Biochemist: A tyrosine on one of the target's helices offers a binder both an aromatic ring and a hydroxyl group. That target is a RelE/ParE family toxin from a type II toxin-antitoxin system of Pasteurellaceae, and its partner here is an 88-residue minibinder.

The target sequence is: MVVKLFWEAQAQQDREQIFHYFFEHAGLALADQVDAKFEEMAQLLQQNPQLGKKVREVSSRYRKLIVPHFPFILIYVLEKESLIILRVLHSARKLASNY

The starting binder is: MKEKKAEEYKKKLFSLAEKLMKKFPDYAEDFQQALEAIRNKDSEELIFWSAMIPFVLGDSDDEDMKEFKKISKKFIKVIGEIKKDAQR

Predicted structure:
Amino acid sequence: MVVKLFWEAQAQQDREQIFHYFFEHAGLALADQVDAKFEEMAQLLQQNPQLGKKVREVSSRYRKLIVPHFPFILIYVLEKESLIILRVLHSARKLASNY
Amino acid sequence: MKEKKAEEYKKKLFSLAEKLMKKFPDYAEDFQQALEAIRNKDSEELIFWSAMIPFVLGDSDDEDMKEFKKISKKFIKVIGEIKKDAQR
Repeated sequence: MVVKLFWEAQAQQDREQIFHYFFEHAGLALADQVDAKFEEMAQLLQQNPQLGKKVREVSSRYRKLIVPHFPFILIYVLEKESLIILRVLHSARKLASNY
Repeated sequence: MKEKKAEEYKKKLFSLAEKLMKKFPDYAEDFQQALEAIRNKDSEELIFWSAMIPFVLGDSDDEDMKEFKKISKKFIKVIGEIKKDAQR
């Protein structure tokens, strides 16, 4: 009984965009570290699928994983035997809408 | 020389982050992490937040934020040069 982990196409594009930005502006080492953190967060969710909070603004099936001292969140859903990561977003995206 | 430039940039980033925390309270935790990186002499953490903050704020009309972006790029570049020199 192992939850299968999937990255949706948009989440893969989010990771690629973030990686490209950090590579261009800060170098390969930091870009690798940031992307490895996304993988670590996904593994944490795979071990603890209900760790994230529900996203009440969108749908009751969506959840977001927030970790301390890291400004990106994962938006994901739980489907029976699958954990599907939909987006990788900066947490302040909601905060920017409140300006 | 490069090390002196890096220290000069850290001082500028510190002052700008303090101002910008007040202007952009929704991002205050991000700026606080940059300030803490400077206090802890953690150049790798400062590089991360120096790149992150301009990424999330995007294009801004705020003059202090424009300066923060400018100094951040210079700091990251000079730290990269210091690392390359140390490897020779």

Structural biologist: That tyrosine is Tyr21, in a site built from helices, strands and loops. All the structures and outcomes we discuss are computed predictions, untested by experiment.

Biochemist: Each step makes one substitution in the parent sequence, meaning the best binder so far. Y27G removes a loop tyrosine that rests against the target's Ala92. How well does the binder bind afterwards?

Structural biologist: Probably about as well as before, by prediction, so the parent sequence stays. Gly27 makes no lasting contact, while the binder's Met52 gains one with the target's His90. The tyrosine ring appears dispensable.

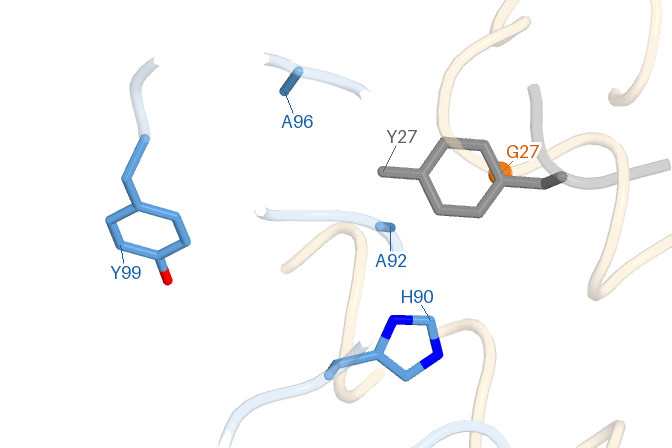
Y27G near target His90 and Ala92, with the old side chain in gray, the new residue in orange and target residues in blue. Here and below, any dashes link polar atoms that lie close in one sampled model; the text goes by what most predictions agree on, which may be fewer bonds.

Biochemist: Phe48, on binder helix 3, nestles among the target's Phe22, Leu30, Val34, Phe70 and Pro71. Would F48K tighten or loosen the grip?

Structural biologist: It is expected to loosen it. The variant has no reliable placement on the target. Burying a charged lysine among those nonpolar side chains would presumably be costly.

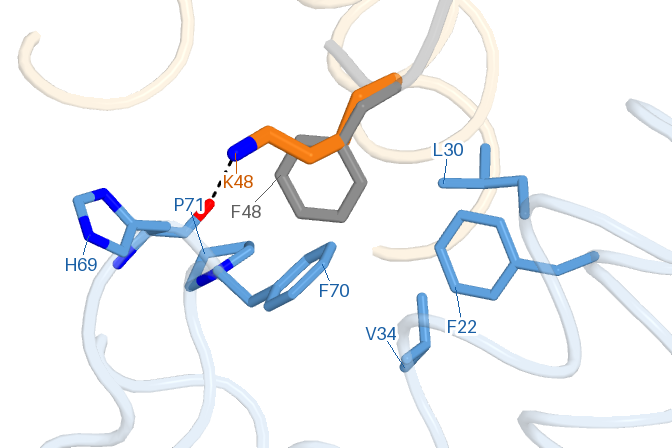
F48K with target Phe22, Leu30, Val34, Phe70 and Pro71.

Biochemist: Y27I puts isoleucine in place of the tyrosine beside target Ala92. Does that improve binding?

Structural biologist: No, it is a predicted regression, and the binding geometry is uncertain. Since glycine is tolerated, losing the ring is an unlikely cause. Isoleucine branches close to the backbone, which may suit this loop poorly.

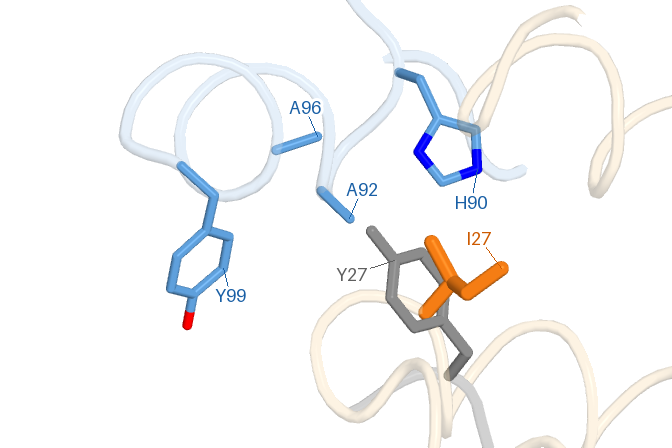
Y27I near target His90 and Ala92.

Biochemist: F48L offers leucine to the target patch around Phe22 and Phe70, where the phenylalanine sits. How well does this version bind?

Structural biologist: Probably less well than before, as computed. Its contacts cannot be assigned with confidence, but hydrophobicity alone seems insufficient. Leucine is smaller and lacks the ring's flat face.

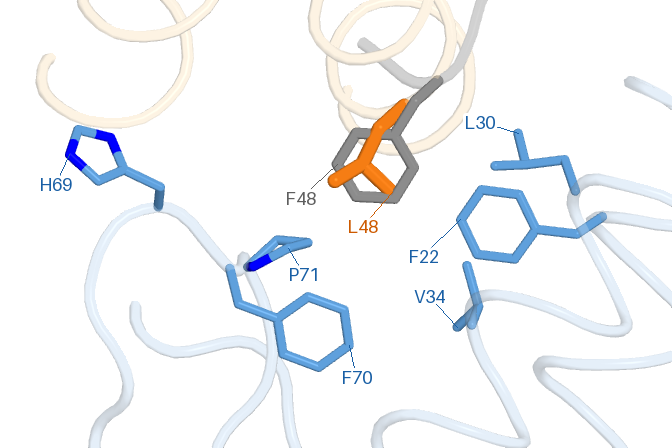
F48L with target Phe22, Leu30, Val34 and Phe70.

Biochemist: Phe55, also on binder helix 3, lies against the target's Ile18, Tyr21 and Phe72, with a backbone hydrogen bond to Tyr21. Would F55I tighten or loosen the hold?

Structural biologist: Loosen it greatly, the prediction says, leaving no dependable bound arrangement. Isoleucine probably cannot reproduce the broad contact that a ring makes with those aromatic neighbors.

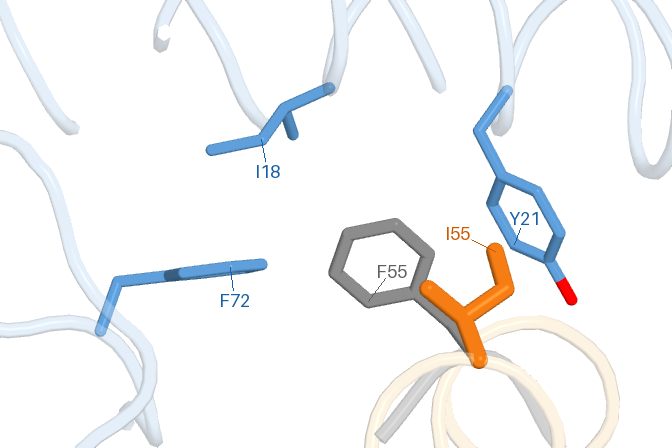
F55I laid onto the parent sequence's pose, with target Ile18, Tyr21 and Phe72.

Biochemist: The binder's Asp26 sits in a loop and has no persistent target contact. Is D26W an improvement?

Structural biologist: No, a large regression in predicted binding. No trustworthy arrangement emerges, so contacts do not explain it. Perhaps the loop accommodates a small polar residue better than a bulky indole.

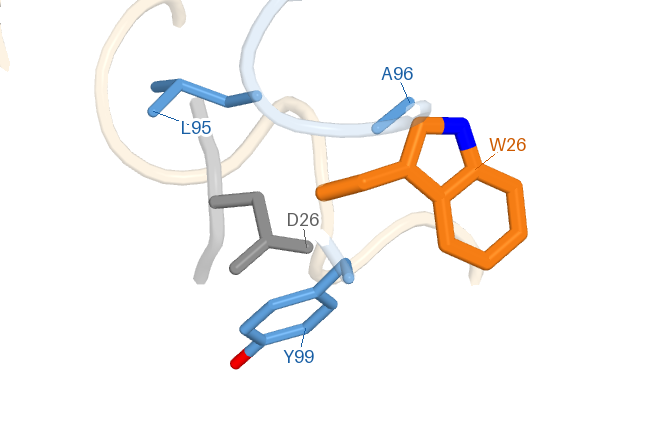
D26W near target Leu95, Ala96 and Tyr99.

Biochemist: And how is binding after D26Y, which replaces that same unengaged aspartate with tyrosine?

Structural biologist: It is expected to be weaker than before, again with an uncertain placement. Both aromatics fare poorly, which could reflect either their bulk or the loss of aspartate's charge and turn-forming tendency.

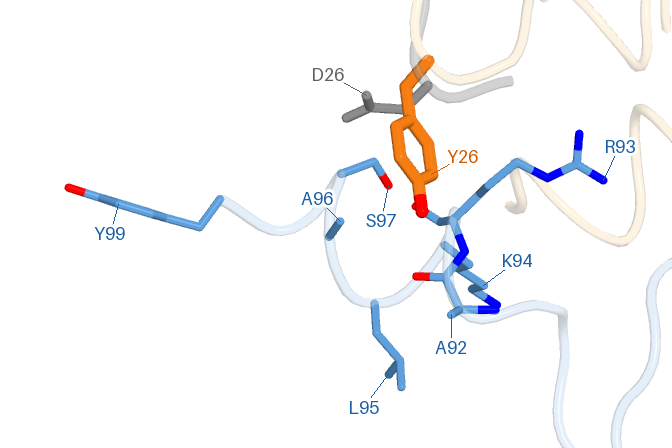
D26Y near target Ala92, Leu95, Ala96 and Tyr99.

Biochemist: F48I exchanges the ring that meets target Phe22, Leu30, Val34, Phe70 and Pro71 for isoleucine. Tighter or looser?

Structural biologist: Much looser, as modelled, and the binder's position is unresolved. With lysine and leucine also falling short, I infer that this patch favors phenylalanine's size and shape.

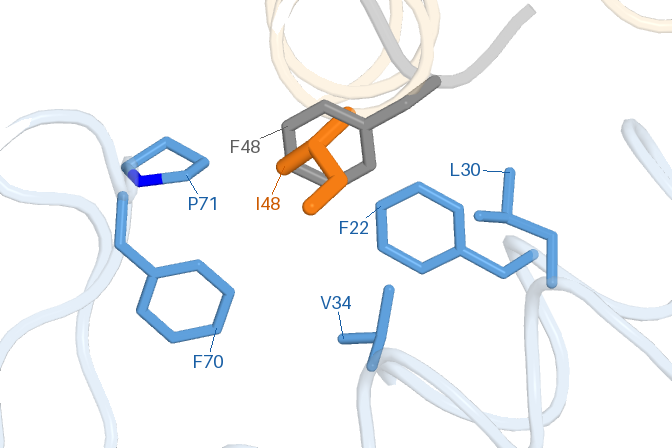
F48I with target Phe22, Leu30, Val34, Phe70 and Pro71.

Biochemist: Gln33, on binder helix 2, hydrogen bonds to the target's His69. Does Q33Y improve binding?

Structural biologist: No, predicted binding is neither better nor worse. Tyr33 leans against His69 instead, so packing may compensate for the lost hydrogen bond. The starting binder remains the parent sequence.

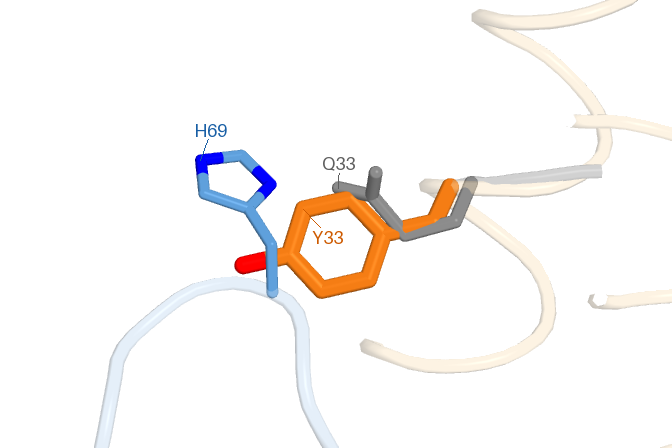
Q33Y beside target His69.

Biochemist: Ile47, on binder helix 3, only skims the target's Ala26 and Leu30. After I47L, how well does the binder bind?

Structural biologist: Probably about as well as before, according to the prediction, so isoleucine stays. Leu47 makes just a glancing contact with Leu30. Neither isomer engages the target much, which may be why the branching matters little.

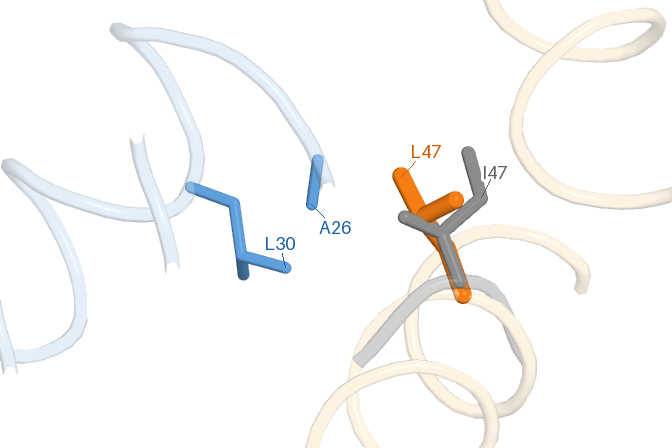
I47L with target Ala26 and Leu30.

Biochemist: Pro54, in binder helix 3, just grazes target Tyr21. Would P54M tighten or loosen the grip?

Structural biologist: Tighten it, by prediction, and P54M enters the parent sequence. Met54 only brushes target His25. Elsewhere, binder Met52 gains contact with target His90, and binder Ala51 loses its backbone hydrogen bond to Tyr21. Those contacts offer no clear explanation. Proline lacks the amide hydrogen that helices use for bonding, so replacing it may let helix 3 settle more favorably.

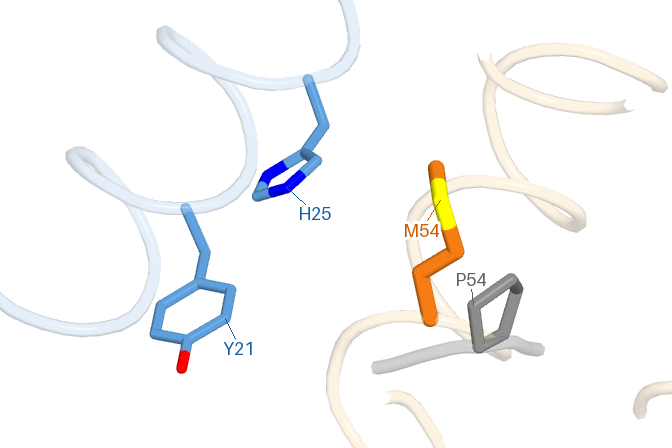
P54M with target Tyr21 and His25.

Biochemist: Glu44, on the same helix, makes faint contact with target Leu30. Does E44V improve on the new parent sequence?

Structural biologist: No, computed binding regresses, and glutamate stays. Val44 has no consistent contact with the target. So small a change in contacts hardly accounts for the result, though valine's lower preference for helices could contribute.

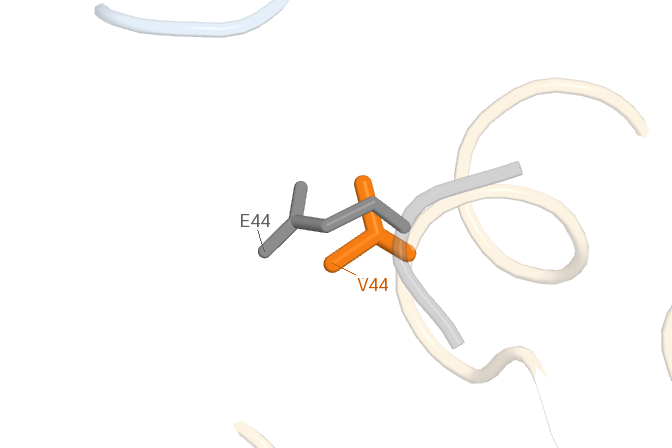
E44V, with no target residue close enough to be drawn.

Biochemist: The binder's Met52, also in helix 3, now reaches target Phe22, Pro71, Phe72 and His90. How well does it bind after M52V?

Structural biologist: Far better than before, the prediction suggests, so M52V joins P54M in the parent sequence. Val52 keeps Phe22 and Pro71 but gives up Phe72 and His90, so added contacts cannot be the explanation. A compact side chain may let the helix seat more comfortably, and valine has less flexibility to lose on binding than methionine.

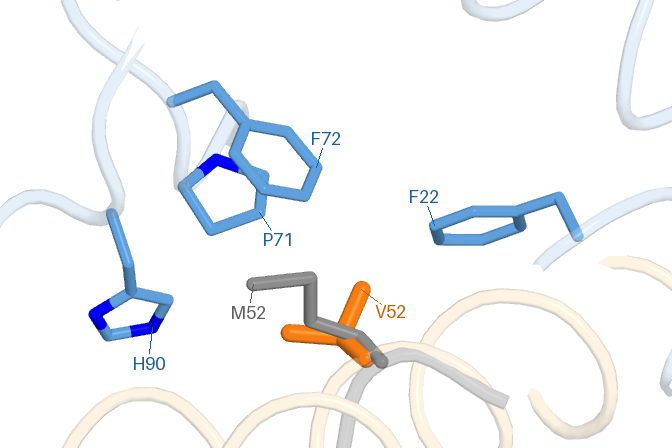
M52V with target Phe22, Pro71, Phe72 and His90.

Biochemist: In this parent sequence, binder Gln33 scarcely reaches target His69. Would Q33N tighten or loosen the hold?

Structural biologist: Likely neither, as modelled, and glutamine is retained. The shorter asparagine makes no lasting target contact. Together with the tyrosine result, that suggests this position contributes little.

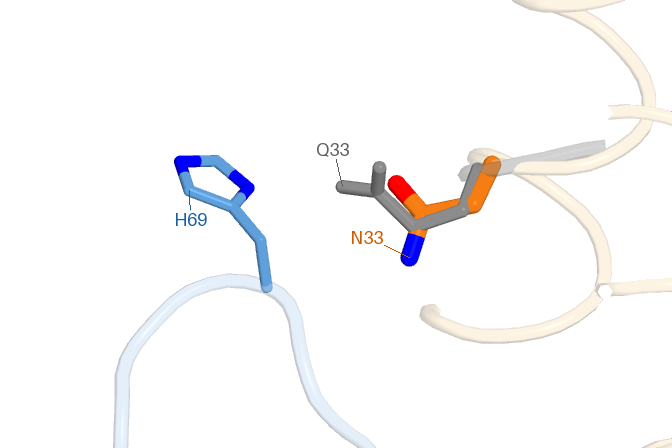
Q33N near target His69.

Biochemist: Binder Phe48 still sits among target Phe22, Leu30, Val34, Phe70 and Pro71. With Met54 and Val52 in place, is F48L an improvement?

Structural biologist: No, it is a large predicted regression. Of those partners, Leu48 keeps only Leu30. Leucine seems unable to span the patch, and the gains elsewhere on the helix do not remove the need for the ring.

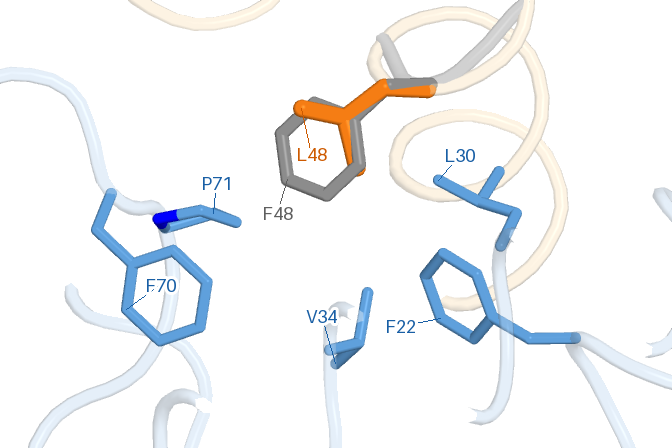
F48L with target Phe22, Leu30, Val34, Phe70 and Pro71.

Biochemist: Ala51, on binder helix 3, rests against target Phe22. How well does the binder bind after A51V?

Structural biologist: It is expected to bind far better than before, and A51V is carried forward with M52V and P54M. Val51 meets target Tyr21 and His25 as well as Phe22. Binder Met54 now settles against His25, and binder Phe55 gains target Gln17 while losing its backbone hydrogen bond to Tyr21. Valine's extra methyl groups probably fill space beside the target's rings that alanine leaves empty.

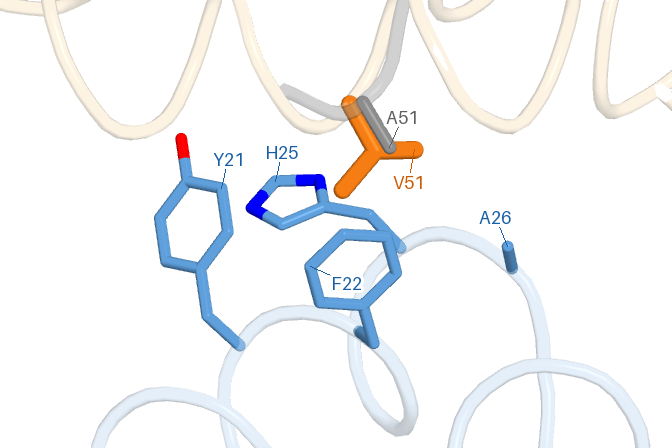
A51V with target Tyr21, Phe22, His25 and Ala26.

Biochemist: I47V trims the binder isoleucine that still lightly touches target Ala26 and Leu30. Would that tighten or loosen the grip?

Structural biologist: Neither, by prediction, so the parent sequence is unchanged. Val47 grazes the same residues. As with leucine, a position at the rim of the interface seems to tolerate a similar nonpolar side chain.

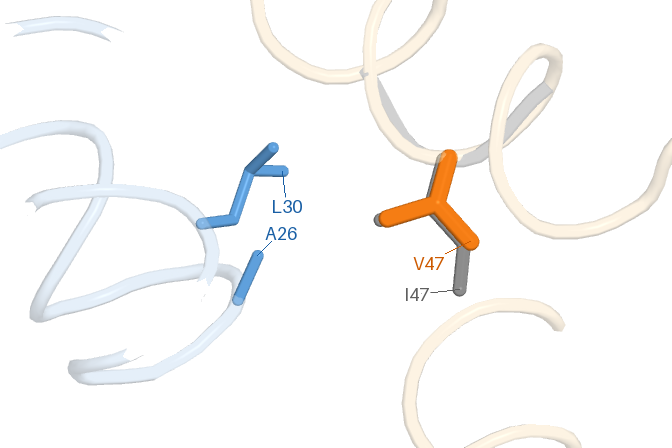
I47V with target Ala26 and Leu30.

Biochemist: With Val51 present, F48I again replaces the ring lying against target Phe22, Leu30, Val34, Phe70 and Pro71. Does this variant improve binding?

Structural biologist: No, modelled binding is far worse, and phenylalanine stays. Ile48 holds on to Leu30 alone, and the neighboring binder residue Trp49 loses its contact with target Phe70. The ring probably both fills the patch and helps keep its neighbor in place.

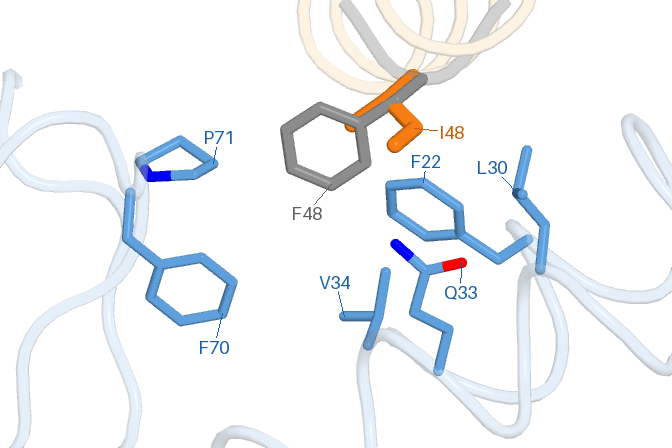
F48I with target Phe22, Leu30, Val34, Phe70 and Pro71.

Biochemist: Which design is the best overall?

Structural biologist: The one carrying A51V+M52V+P54M. It is predicted to bind far better than the starting binder, and its interface is modelled with confidence.

Its sequence is: MKEKKAEEYKKKLFSLAEKLMKKFPDYAEDFQQALEAIRNKDSEELIFWSVVIMFVLGDSDDEDMKEFKKISKKFIKVIGEIKKDAQR

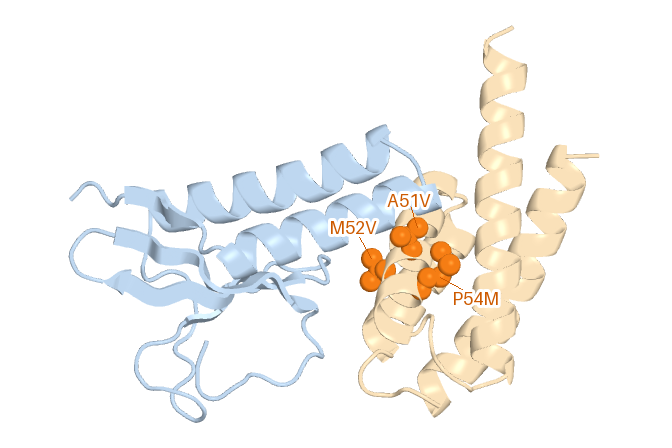
The whole final complex, with the target in pale blue, the binder in pale orange and the side chains of A51V+M52V+P54M as orange spheres.

Biochemist: What does this target want from a binder, then?

Structural biologist: The predictions favor a largely nonpolar helix face anchored by two phenylalanines. Binder Phe48 spans target Phe22, Leu30, Val34, Phe70 and Pro71, while binder Phe55 meets target Gln17, Ile18, Tyr21 and Phe72. Between them, compact valines are favored, with Val51 against target Tyr21, Phe22 and His25, and Val52 against Phe22 and Pro71. Methionine is preferred to proline at binder position 54, where it finally lies against Tyr21 and His25 and makes a backbone hydrogen bond to Tyr21.

Around that core, binder Trp49 covers target His69, Phe70 and Pro71, binder Val56 touches target His90, and binder Asp30 hydrogen bonds to that same histidine, although no substitution tests those three positions. Binder positions 33 and 47 look tolerant, and position 27 accepts glycine.

The predictions argue against lysine, leucine or isoleucine at binder position 48, isoleucine at 55 or 27, bulky aromatics at 26 and valine at 44. Fit appears to matter more than added bulk, since valine is favored both as a larger residue at 51 and as a smaller one at 52.